# Mutating a minibinder against an HPt domain

The surface this binder covers is mostly helical, with methionine, leucine and tyrosine side chains set among charged and polar ones. It belongs to an HPt domain-containing protein from Candidatus Lambdaproteobacteria. All structures and binding effects described here are computed predictions, not measurements.

Target sequence: MTVNKEEILSGIADAAERMGLETEDLISMIDEVLDDCINKVGRMREAAAAQDSAKLSAIGHDIKGSALNYGIVPPSAIAKDIEVRGIAAANRIDELDHLLKLIRGFGISE

Starting binder, 66 residues: SESERRRLRREIARLRRILRKLLRFRRDRAEEHEDEEDEEFFKDMIRRLIRKIRDAEEELERAERQ

Modelled complex:
């Protein structure tokens, strides 16, 4: 999956518009949200190691919702797949982690 | 320093403006149609904003004692 900073900023702008906020209002929170999502991927790995499909799906739902609500669109598709398929999609955890870290590297809140 | 204190005051004012906008949006949306997922999101964002405001206020207090 290819993603660049401008695509991410466009999604954030759309989310801000829906909330009656300026893009800059959300910008300052984005890195924090991404850091929280990356931390939750660590919990996904634990659930996968424990073969706990229900917990894995729940974390997927949580990351999906957080990402979409703040306009961080590309990671939400992977998180949804994990939410829906649980353990069957555990091989996508590394993909989700990589994408979140790639976007985090853009330094959007800097 | 004075420059640091000025920056922190601007940041606190900005965060409070965002919080007011969000609370207004939350109230208006609740009057239209309520949704449990919306409320969970609003609670999350409000909590993050309040924490950022408190952290900045504490930092400002420390800077004012220099």

At the start, the binder's first helix lies against target Arg18, Met19, Leu21 and Asp25. Its second helix meets a stretch that includes target Met29, Glu32, Asp36 and Tyr70. Each candidate is made from the best design so far, called the parent, and is compared with it.

## F25Y + K52Y

Where does F25Y + K52Y land relative to the parent?

Prediction: Above it. On the first helix, binder Tyr25 keeps the contacts Phe25 makes with target Arg18 and Met19. On the second, Lys52 gives up a salt bridge to target Glu32, while Tyr52 hydrogen-bonds to that glutamate and rests against both it and Met29. A ring with a hydroxyl plausibly suits this partly greasy, partly charged spot, though neither mutation is tested alone. Both are carried forward.

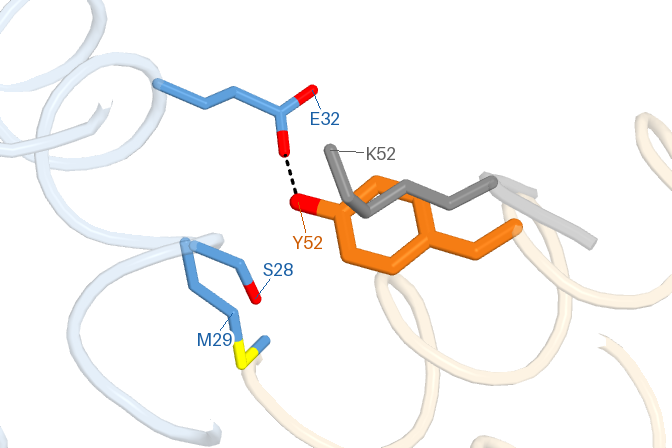
K52Y beside target Ser28, Met29 and Glu32, with the old side chain gray, the new one orange and target residues blue. Throughout, dashed lines are the polar contacts of just the one model drawn; the text follows the consensus of the predictions, so the two can differ.

## Y52L

Does Y52L weaken the interaction between binder and target?

Prediction: Yes, severely, and the binder can no longer be placed with confidence. Leucine is hydrophobic but cannot reproduce binder Tyr52's hydrogen bond to target Glu32, and it offers less reach toward Met29. The hydroxyl, the ring or both seem to matter, so Tyr52 stays.

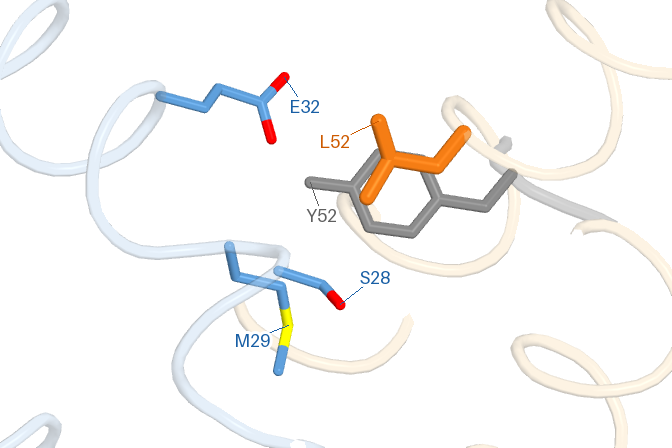
Y52L with target Ser28, Met29 and Glu32.

## I18V

Does I18V strengthen the binder's hold on the target?

Prediction: Yes, it strengthens binding. Binder Val18, on the first helix, touches target Leu21 and Asp25 just as Ile18 does in the parent. Valine is one carbon smaller and may fit more easily, but the contacts do not explain the gain. This candidate becomes the parent.

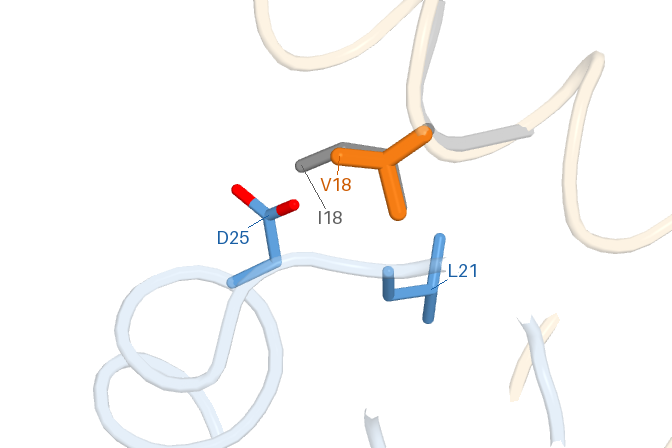
I18V next to target Leu21 and Asp25.

## V18T + M45H

In which direction does V18T + M45H push binding?

Prediction: Steeply downward, with no reliable bound arrangement. Threonine brings a hydroxyl to where binder Val18 meets target Leu21. Histidine puts a polar ring where binder Met45, on the second helix, nestles among target Leu26, Met29 and Tyr70. Either could spoil a hydrophobic contact, and both are dropped.

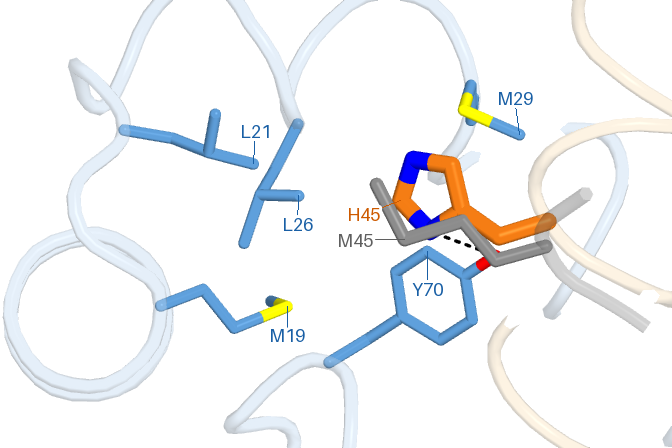
M45H amid target Met19, Leu21, Leu26, Met29 and Tyr70.

## V18T + R48W

How does V18T + R48W compare with the parent?

Prediction: It falls far below, and its placement is uncertain. Binder Arg48, on the second helix, lies along target Met29, Glu32 and Val33 and pairs its charge with Glu32 and Asp36. Tryptophan offers bulk without that charge. Because threonine again replaces binder Val18, the loss cannot be pinned on either position.

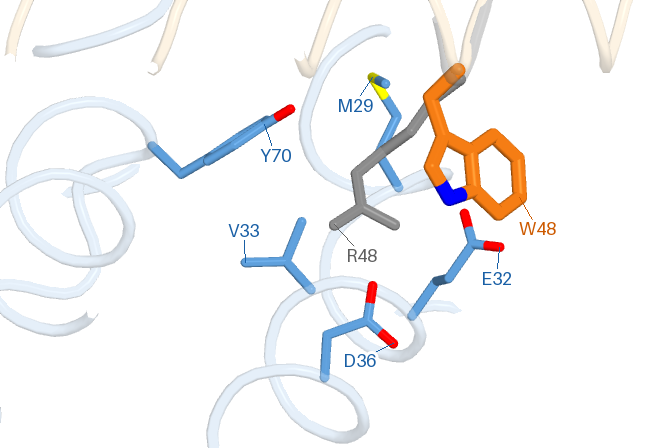
R48W laid onto the parent's pose, near target Met29, Glu32, Val33, Asp36 and Tyr70.

## Y25S + Y52L

Does Y25S + Y52L loosen the interaction?

Prediction: Yes, greatly, and the binder shifts. Its Ser25 hydrogen-bonds to the backbone of target Met19 in place of the ring's packing against Arg18 and Met19. Binder Leu52 retains only a contact with target Glu32.

Binder Lys21 takes over the salt bridge to target Asp25 from binder Arg14, and other contacts rearrange. Y52L is already very costly alone, so the serine's share is unknown. The parent stands.

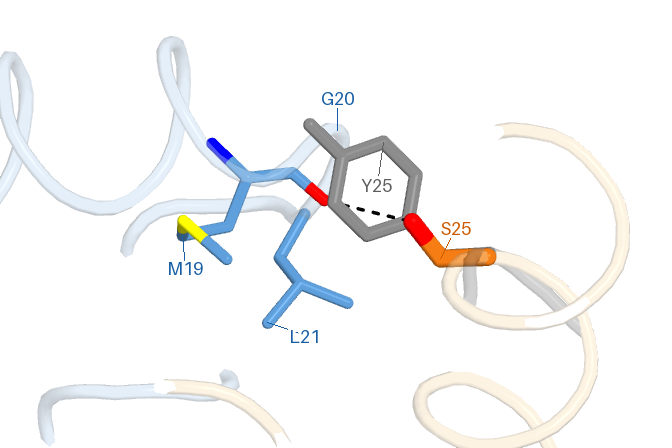
Y25S near target Met19, Gly20 and Leu21, with the old binder laid onto the new pose.

## R14L + D44E

Does R14L + D44E tighten the binder's grip?

Prediction: No, binding gets much weaker, and no trustworthy complex emerges. In the parent, Arg14 on the first helix forms a salt bridge with target Asp25, which leucine cannot do. Binder Asp44, on the second helix, hydrogen-bonds to target Tyr70. Glutamate keeps the charge, but its extra length may misplace the carboxylate.

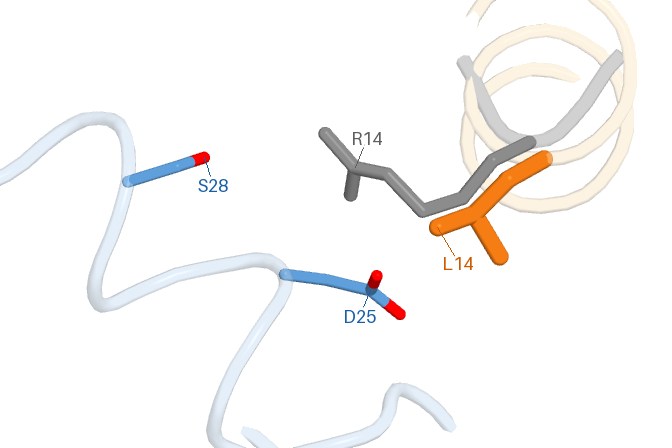
R14L laid onto the parent's pose, beside target Asp25 and Ser28.

## R14A + R48N

Which way does R14A + R48N move binding?

Prediction: Far downward, leaving the binding mode unresolved. The binder loses the positive charges that face target Asp25, Glu32 and Asp36. Asparagine is also much shorter than the arginine that stretches over target Met29 and Val33. Poorer matching to an acidic surface is a likely cause.

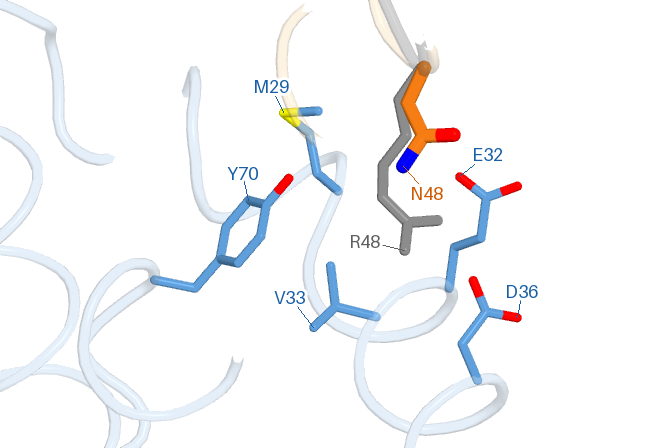
R48N laid onto the parent's pose, with target Met29, Glu32, Val33, Asp36 and Tyr70.

## R14E + D44N

Where does R14E + D44N rank against the parent?

Prediction: Far beneath it, without a dependable pose. Glutamate at binder position 14 would turn attraction to target Asp25 into repulsion. Asparagine at 44 could in principle still hydrogen-bond to target Tyr70, but it lacks aspartate's charge. The charge reversal is the more obvious suspect, though it is not isolated.

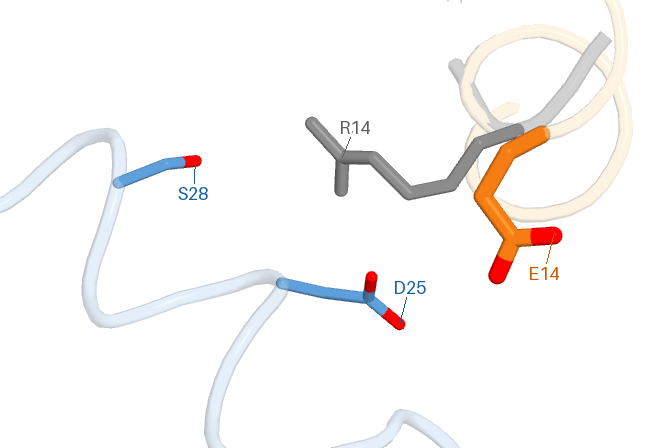
R14E laid onto the parent's pose, facing target Asp25 and Ser28.

## R14N + R51E

Does R14N + R51E weaken the interaction?

Prediction: Yes, drastically, and the model cannot settle where the binder sits. Neutral asparagine cannot keep binder Arg14's salt bridge to target Asp25. On the second helix, an acid replaces Arg51, a partner of target Glu32. Every replacement of Arg14 has fared badly, but always alongside another mutation.

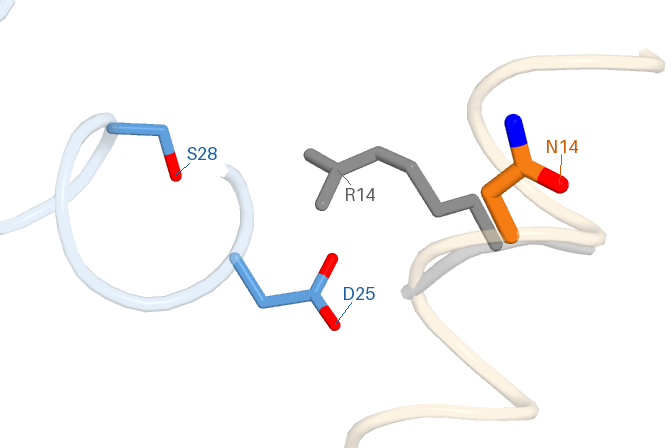
R14N laid onto the parent's pose, by target Asp25 and Ser28.

## Y25H + R51A

Does Y25H + R51A strengthen binding?

Prediction: No, it weakens sharply, and the docking is unreliable. Histidine gives binder position 25 a smaller, more polar ring to set against target Arg18 and Met19. Alanine removes binder Arg51's charge pairing with target Glu32. Either change could account for the loss.

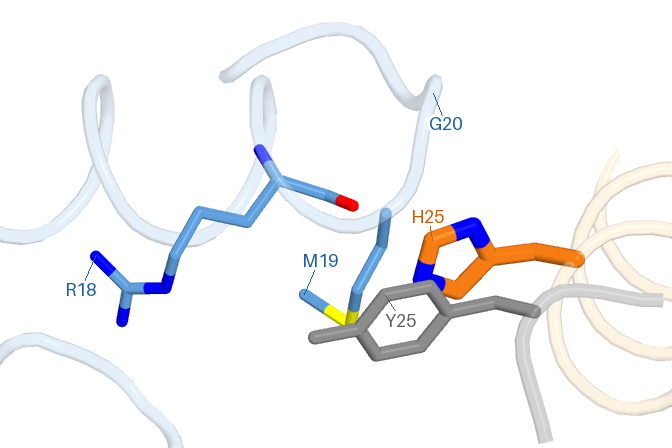
Y25H alongside target Arg18, Met19 and Gly20.

## K21P + E37R

In which direction does K21P + E37R shift binding?

Prediction: Strongly downward, with no convincing placement. Binder Lys21 leans on target Leu21, and a proline there is liable to distort the first helix. Glu37, in the binder's loop, touches target His61 and forms a salt bridge with Lys64. Arginine would confront that lysine with a like charge.

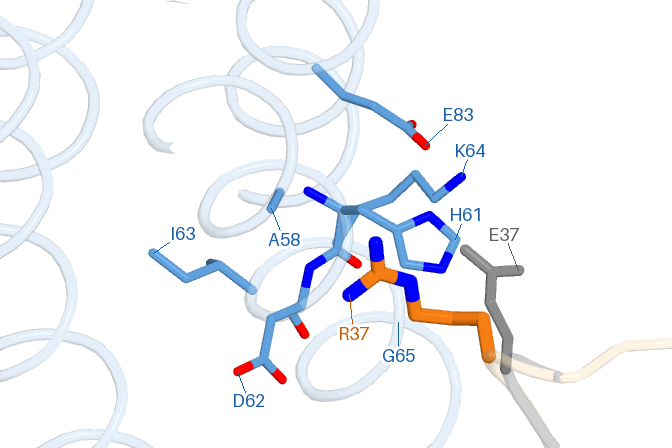
E37R laid onto the parent's pose, among target residues including His61, Lys64 and Glu83.

## D44E + R51Q

Where does D44E + R51Q stand relative to the parent?

Prediction: Far below it, with the bound arrangement in doubt. Both swaps look mild. Yet lengthening binder Asp44 may disturb its hydrogen bond to target Tyr70, and glutamine lacks the charge binder Arg51 presents to target Glu32. Staying polar is apparently not enough for at least one of these positions.

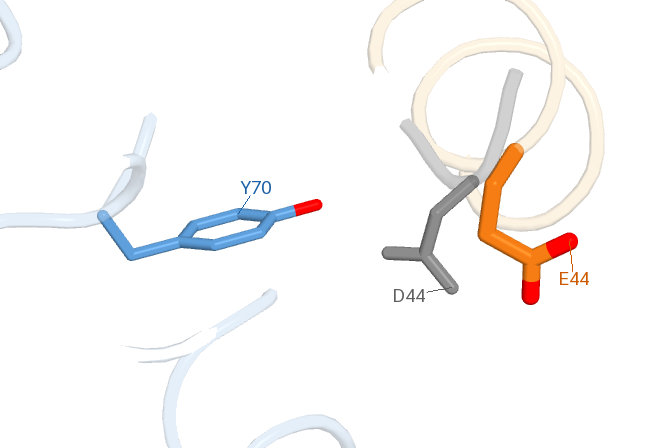
D44E next to target Tyr70.

## K21S + E37Q

Does K21S + E37Q weaken the binder's hold?

Prediction: Yes, by a wide margin. Binder Ser21 only grazes target Leu21, where the longer lysine makes fuller contact. Binder Gln37 hydrogen-bonds to the backbone of target His61 and meets Gly65, but the salt bridge to Lys64 is gone. The new contacts seem not to repay the lost ones, and the parent is kept.

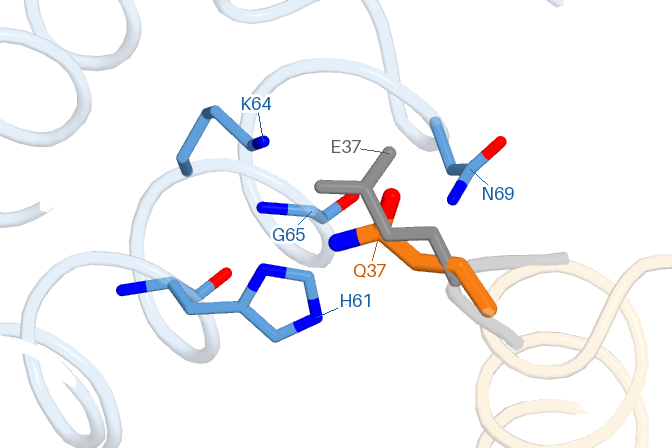
E37Q with target His61, Lys64, Gly65 and Asn69.

## F41Q + L49V

Does F41Q + L49V strengthen the interaction?

Prediction: Yes, the interaction tightens. Both positions lie on the binder's second helix. Phe41 sits against target Met19, Asn69 and Tyr70, whereas Gln41 hydrogen-bonds to Asp62 and fits against it, Gly65 and Ser66. An amide plausibly suits that polar patch. Binder Val49 preserves Leu49's contact with target Met29.

Elsewhere, binder Phe42 now reaches target Met19. Binder Lys21 hydrogen-bonds to the backbone of target Gly20, and the backbone of binder Glu37 bonds to target His61. Binder Asp44 loses its bond to target Tyr70, and binder Met45 leaves target Leu26 and Met29. The credit cannot be divided, and both mutations are carried forward.

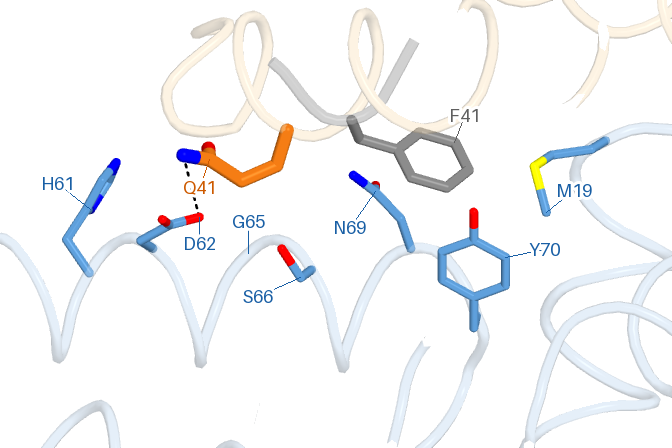
F41Q near target Met19, His61, Asp62, Gly65, Ser66, Asn69 and Tyr70.

## M45H

Which way does M45H push binding in this parent?

Prediction: Far downward, and confidence in the pose is lost. Binder Met45 now lies against target Met19 and Tyr70. With no companion mutation, histidine is responsible, probably because a rigid, polar ring cannot mould to these neighbors as methionine does. Met45 stays.

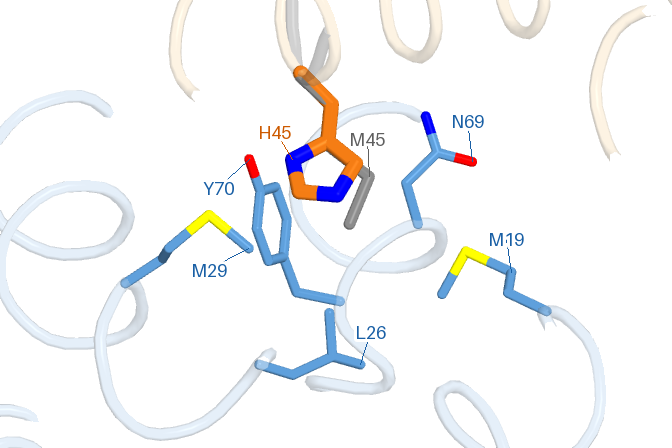
M45H laid onto the parent's pose, with target Met19, Leu26, Met29, Asn69 and Tyr70.

## What this target wants from a binder

The best design carries I18V + F25Y + F41Q + L49V + K52Y. It is predicted to bind far better than the start, with a confidently modelled interface.

Final binder: SESERRRLRREIARLRRVLRKLLRYRRDRAEEHEDEEDEEQFKDMIRRVIRYIRDAEEELERAERQ

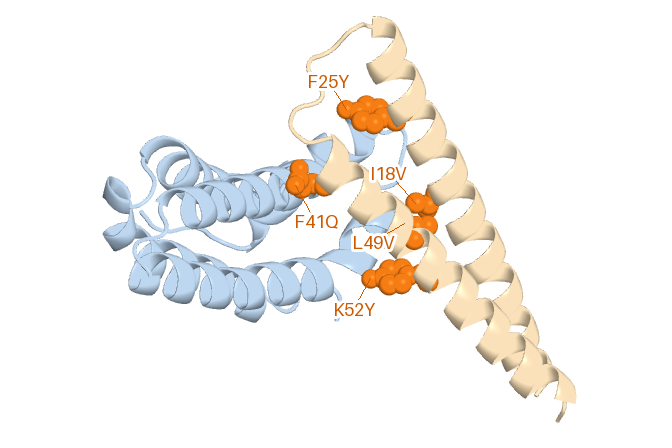
The final complex, with the target pale blue, the binder pale orange and side chains that differ from the start as orange spheres.

The predictions favor hydrophobic contact at binder Val18 against target Leu21, binder Met45 against target Met19 and Tyr70, and binder Tyr52 against target Met29, with its hydroxyl available to Glu32. Single mutations support these choices: valine over isoleucine, methionine over histidine and tyrosine over leucine. Binder Tyr25 and Phe42 also cover target Met19, and binder Val49 adds to the cover on target Met29.

Around these, the predictions favor matched charges and hydrogen bonds, although this evidence comes from paired mutations. Binder Arg14 meets target Asp25, binder Arg48 and Arg51 meet the acidic patch at target Glu32 and Asp36, and binder Glu37 meets target Lys64. The long binder Lys21 reaches target Gly20 and Leu21, and the binder's Gln41 amide serves target Asp62. Some like charges remain close: binder Glu37 to target Glu83, and binder Asp44 to target Asp62.

The predictions argue against neutralizing or reversing the salt bridges of binder Arg14, Glu37, Arg48 and Arg51, replacing the interface tyrosines with smaller side chains, making positions 18 or 45 polar, or putting proline into the first helix.